Mutations in a minibinder designed against a Geobacter response regulator

Target, a Geobacter response regulator transcription factor or one domain of it: MEDKEKKTILVIDDDDDVLFLIGYALKHLGIETECTTTGTEGLERYRQKIEERRPFAAVIADLSLPGNLGARELIVPLLSLNPSAKVFVTSGYSDDPALTNFKALGFTGALPKPITVEMLREMVLPLLEDPAGLP

Starting binder, 74 residues: NEDFFTEESAEELKKRLKKFFDLLLKFKGVKDTEELEKKLEEQTKKALKNAKNSDDYEKELEKRRFELVKIVEN

Computed backbone of the complex, before any changes:
Amino acid sequence: MEDKEKKTILVIDDDDDVLFLIGYALKHLGIETECTTTGTEGLERYRQKIEERRPFAAVIADLSLPGNLGARELIVPLLSLNPSAKVFVTSGYSDDPALTNFKALGFTGALPKPITVEMLREMVLPLLEDPAGLP
Amino acid sequence: NEDFFTEESAEELKKRLKKFFDLLLKFKGVKDTEELEKKLEEQTKKALKNAKNSDDYEKELEKRRFELVKIVEN
């Protein structure tokens, strides 16, 4: 592999099947994943990876996780930890305003469920290869 | 019947595999599902035969997930 630096995406969703499929697809695309089923655990991992100086290349997070922090609650602390954080919001509600207004909420992109391999290839991967401004 | 693979456990495993299968088909954009549904049935039977106790459930589910993805990709 000509690129020596491995990129890892954090995936936050309480559905193990979603986590499996996204992880499987991203691995085929050359991207490592770490998965958490809660937003609280995901935020802690995000912070830890920054401290290790190996930040996640992006976060893919479900907008709302019943009984825990979803992307709606995570976006502010994620951007506080890393102002250049790339956060993709997912939702099963196709008409959710967050999927339309994702930029105003601070998200990098929106991935309506059901997520597809092509969606990951077309909407996520290009943004990992062109990080907005190297500070 | 305290010691064996219960009907509840068998139904739950079938339900979880069906849920994964339906999500997988959408994830891959598959349109013609008839033959693949027969493959799901075969994988479900394997899981039920191999899962002798509750400790085997998660291992079998994960193994069936990998096999179903391979089947759909081919």

The site comprised a helical surface of the target running from D16 to A25, the adjoining D15, and a stretch from P114 to V117. Binder helix 1 reached from the acidic D15 and D17 across L21 to V117, while helix 3 lay against target D16, D17, F20 and Y24. Nothing was measured in a laboratory, and all structures and outcomes were computed. Mutations refer to binder positions, and each trial was compared with the working design, the best up to that point.

In trial 1, with F to I at position 27, R to N at 65 and F to Y at 66, predicted affinity fell sharply. Binder F27 had nestled among target L21, A25 and I115 to V117, R65 had formed a salt bridge with target D17, and F66 had met target F20 and Y24. The variant could not be placed reliably, and no single mutation could be blamed.

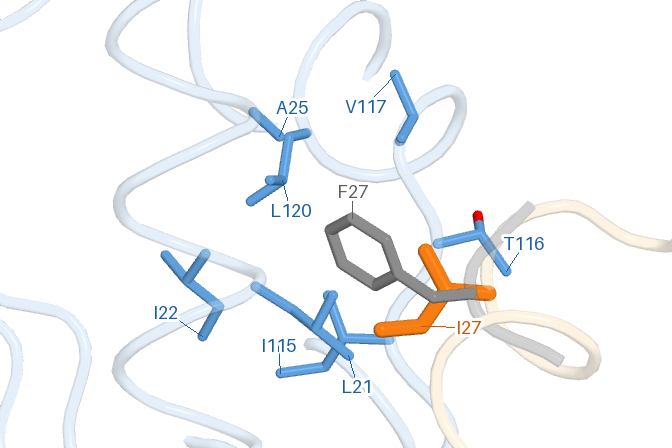
F to I at position 27 on the working design's pose, near target L21, A25 and V117, with the old side chain gray, the new one orange and target residues blue. Throughout, dashed lines are the polar contacts of just the one model drawn; some don't hold up in repeat predictions, and the text doesn't count them.

In trial 2, the complex with F to W at position 20 was predicted to be much weaker. Binder F20, on helix 1, had rested against target D17, F20 and L21. No dependable pose emerged, perhaps because the larger ring did not fit.

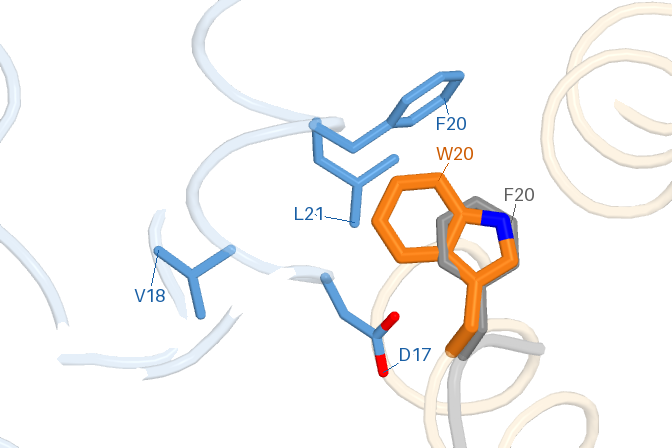
F to W at position 20 on the working design's pose, near target D17, F20 and L21.

In trial 3, F to Q at position 66 was a downgrade to predicted binding. Glutamine still touched target F20 but lost Y24, and binder V69 picked up contact with target F20. A polar side chain probably covered this aromatic patch less well.

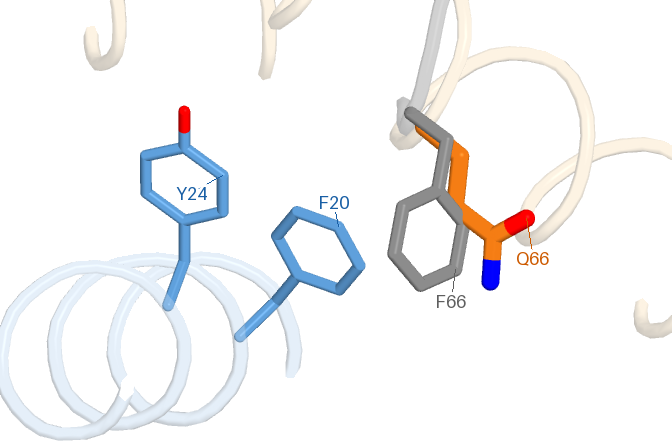
F to Q at position 66, with target F20 and Y24.

As for trial 4, F to L at position 20 left the binder with far worse predicted binding and an uncertain pose. Since both a smaller and a larger hydrophobic residue fared badly, the surface around target F20 and L21 seemed to favor the shape of phenylalanine.

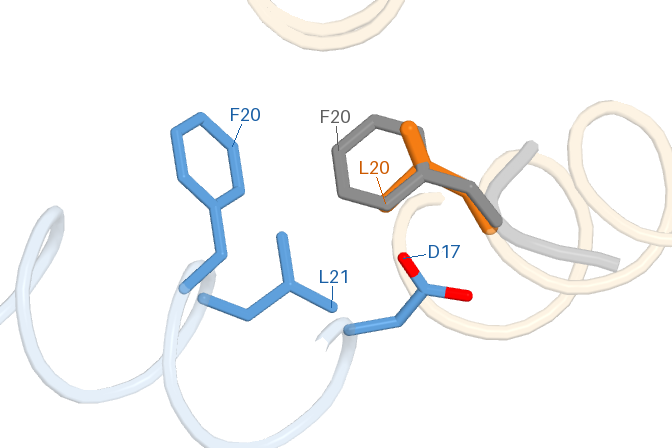
F to L at position 20, with target D17, F20 and L21.

In trial 5, with R to E at position 16, computed affinity dropped. Both side chains only grazed target D17, so direct contacts offered no explanation. Reversing the charge near an acidic patch may have been unfavorable at longer range.

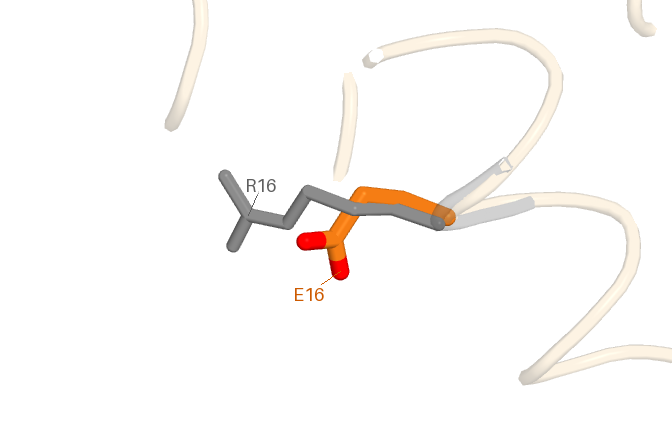
R to E at position 16, with no target residue near enough to draw.

In trial 6, the variant with R to K at position 16, K to L at 19 and R to K at 65 was predicted to bind about as tightly as the working design. Binder L19 gave up the salt bridges to target D15 and D17. K65 kept the bridge to target D17 and contact with F20 but lost D16, and K16 remained peripheral. Binder F27 gained target I22 and L120, possibly offsetting the losses.

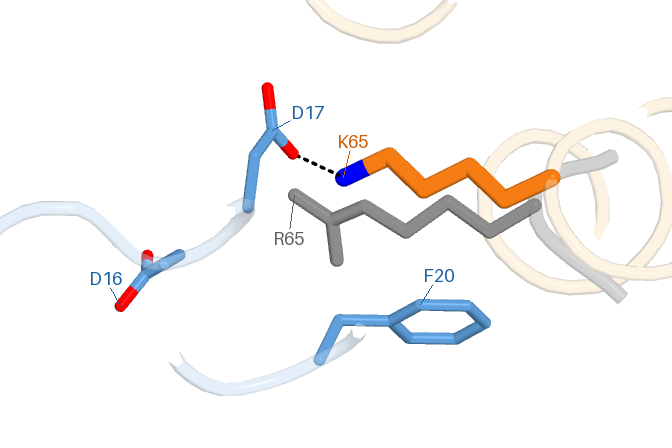
R to K at position 65, with target D16, D17 and F20.

In trial 7, K to R at position 19, V to A at 69 and E to D at 73 together improved predicted binding, and all were carried forward. Binder R19 retained the bridges to target D15 and D17, D73 retained the hydrogen bond to target Y24, and A69 touched target F20 as well as Y24. Binder F27 gained target I22, while L23 lost V18 and L21. Shorter side chains may have let helix 3 settle closer, although no mutation was tested alone.

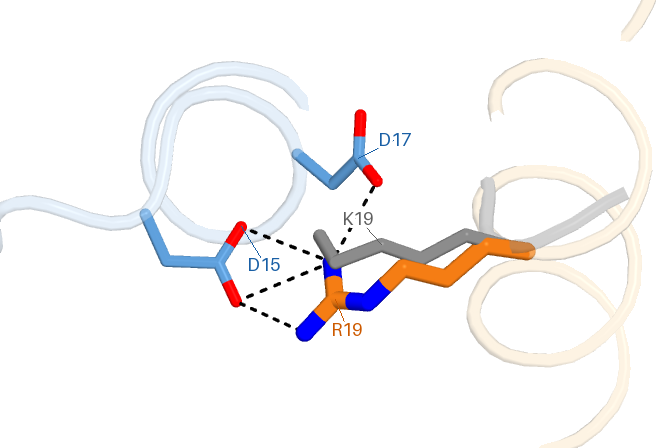
K to R at position 19, with target D15 and D17.

As for trial 8, D to A at position 73 made predicted binding worse. Alanine lost both the hydrogen bond and the packing against target Y24, and binder K28 slipped off target V117. This suggested that the tyrosine benefited from a polar partner.

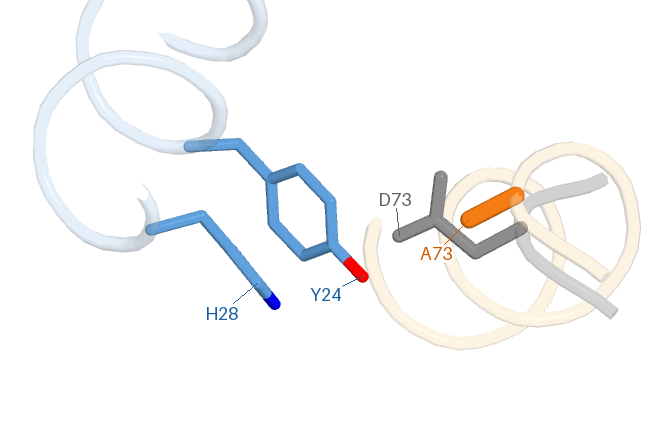
D to A at position 73, with target Y24 and H28.

In trial 9, with D to V at position 22, modelled affinity stayed about where it was. Neither side chain at this helix 1 position made lasting contact with the target.

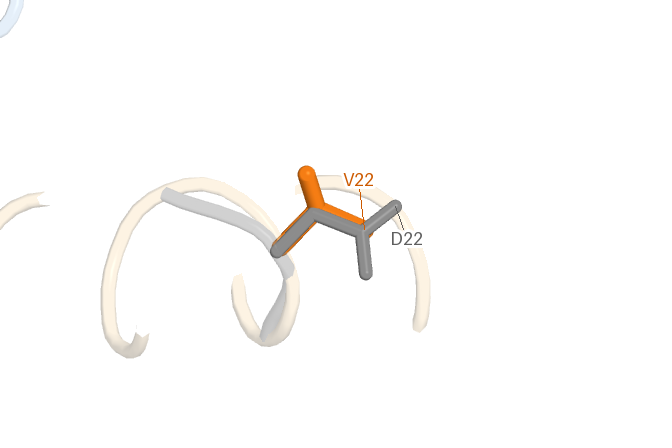
D to V at position 22, with no target residue near enough to draw.

In trial 10, the complex with L to A at position 24, F to P at 27 and R to D at 65 was predicted to be far weaker, and its pose was unresolved. Binder L24 had touched target L21, and F27 had made a backbone hydrogen bond with target V117. Alanine offers less surface, proline can distort a helix, and aspartate could repel target D17, so any of them might have contributed.

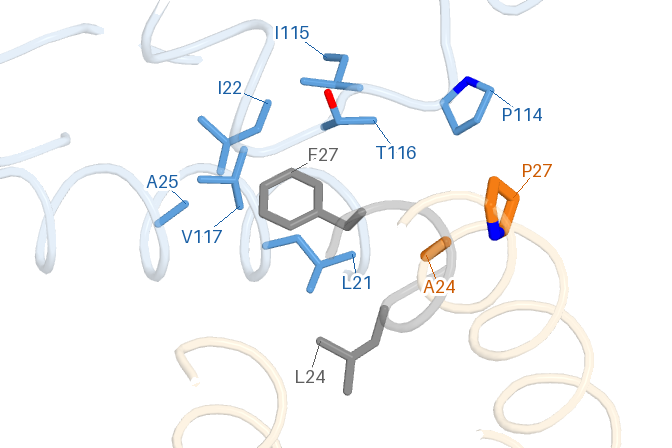
F to P at position 27 and L to A at 24 on the working design's pose, near target L21, A25 and V117.

In trial 11, K to F at position 28 was an upgrade to predicted binding and entered the working design. Lysine had touched only target V117, whereas phenylalanine reached Y24 too. The ring probably helped by spanning these two hydrophobic surfaces.

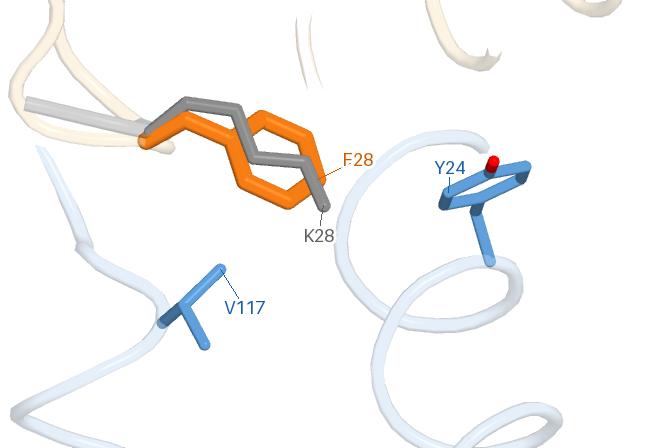
K to F at position 28, with target Y24 and V117.

As for trial 12, R to N at position 19, F to M at 28 and R to E at 65 left predicted binding much worse. Binder N19 lost the bridges to target D15 and D17, M28 kept target V117 but not Y24, and E65 put a negative charge beside target D17. Binder E62 also lost target F20. Poorer charge pairing was a plausible cause, but was not isolated.

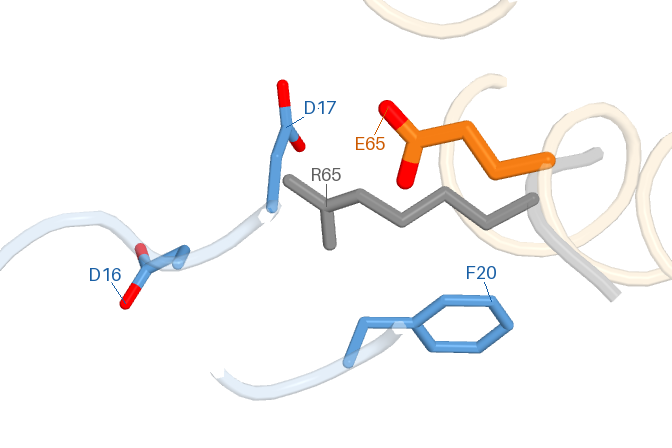
R to E at position 65, with target D16, D17 and F20.

In trial 13, with F to A at position 20, K to S at 26 and R to L at 65, predicted affinity fell steeply and no reliable pose was found. The mutations removed the ring beside target F20 and L21, shortened the side chain touching target P114, and eliminated a charge paired with target D17. The earlier results at position 20 suggested that losing the ring might have been enough.

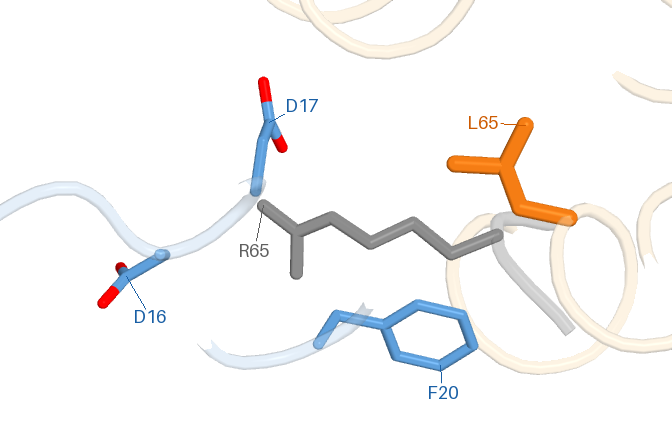
R to L at position 65 on the working design's pose, near target D16, D17 and F20.

In trial 14, the variant with K to D at position 70 was predicted to bind less tightly. Lysine had only brushed target Y24, whereas aspartate formed a hydrogen bond with it. The added bond did not translate into a gain, and the contacts left the decline unexplained.

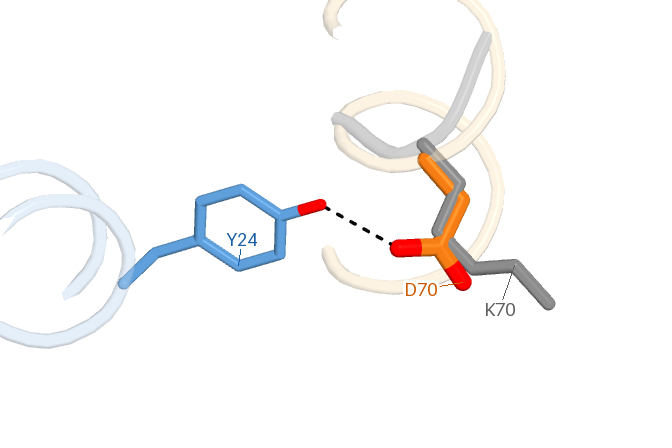
K to D at position 70, with target Y24.

In trial 15, E to N at position 62 was roughly neutral for predicted binding. Asparagine made only glancing contact with target F20, where glutamate had rested, and binder A69 lost its contact with that ring. Neither contact appeared essential.

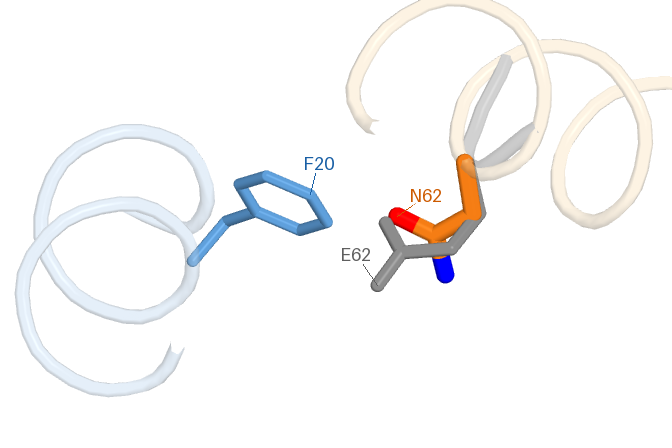
E to N at position 62, with target F20.

As for trial 16, A to L at position 69 made predicted binding far worse. Leucine still touched target F20 and Y24, but binder F66 lost Y24. The bulkier side chain may have wedged helix 3 away from the target.

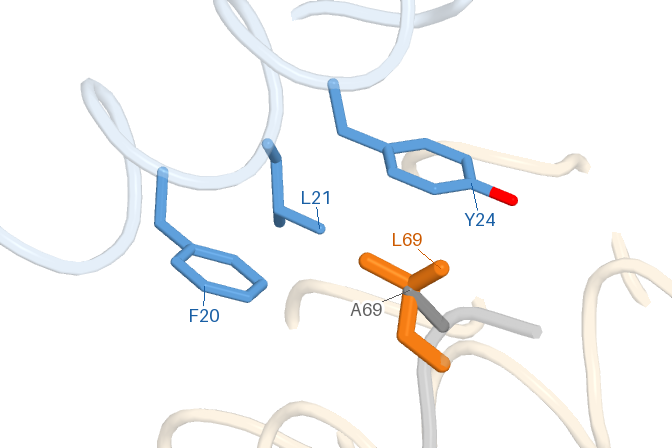
A to L at position 69, with target F20, L21 and Y24.

In trial 17, with L to Y at position 24, computed affinity dropped substantially. Tyrosine kept contact with target L21, but binder F28 and D73 lost their packing against target Y24, and D73 formed a hydrogen bond with target H28. The larger residue probably disturbed the fit of its neighbors.

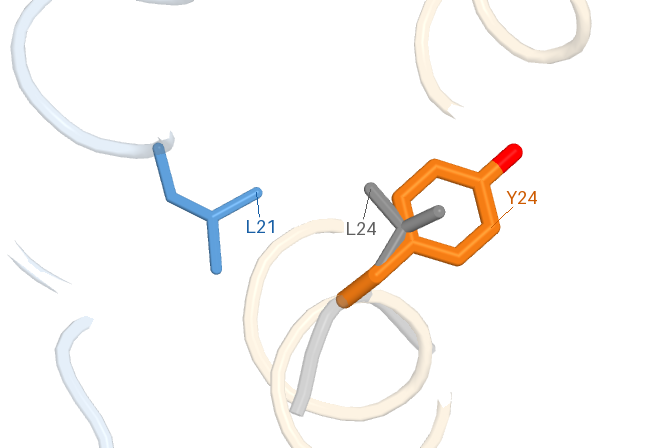
L to Y at position 24, with target L21.

The best design overall came from trial 11 and carried K to R at position 19, K to F at 28, V to A at 69 and E to D at 73. It had a confidently modelled interface and was predicted to bind better than the starting binder.

Final binder: NEDFFTEESAEELKKRLKRFFDLLLKFFGVKDTEELEKKLEEQTKKALKNAKNSDDYEKELEKRRFELAKIVDN

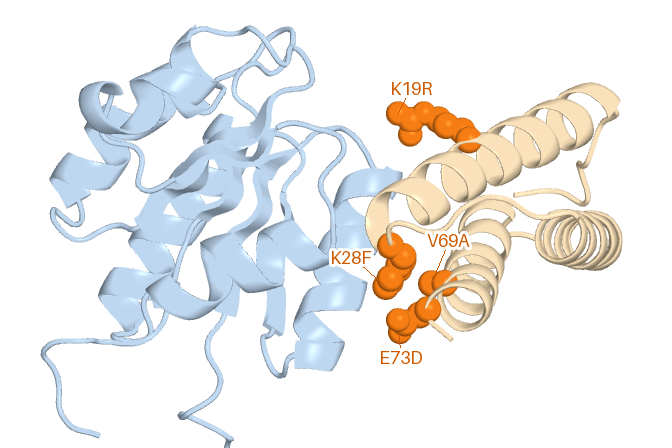
The final complex, with the target pale blue, the binder pale orange and the side chains that differ from the start as orange spheres.

The predictions favored a close hydrophobic fit along helix 1, with phenylalanine at binder position 20 against target F20 and L21, leucine at 24 against target L21, and phenylalanine at 28 spanning target Y24 and V117. Binder F27 lay at the center of the patch between target L21 and V117, although it was never mutated alone. On helix 3, they favored phenylalanine at 66 and a small residue at 69 against target F20 and Y24, and a hydrogen-bonding side chain such as aspartate at 73. Positive charges at binder positions 19 and 65 suited the acidic patch around target D17, although one variant tolerated losing the charge at 19. Positions 22 and 62 accepted the substitutions tried. The predictions argued against replacing binder F20, adding bulk at 24 or 69, and introducing acidic residues at 16 or 70, and probably at 65.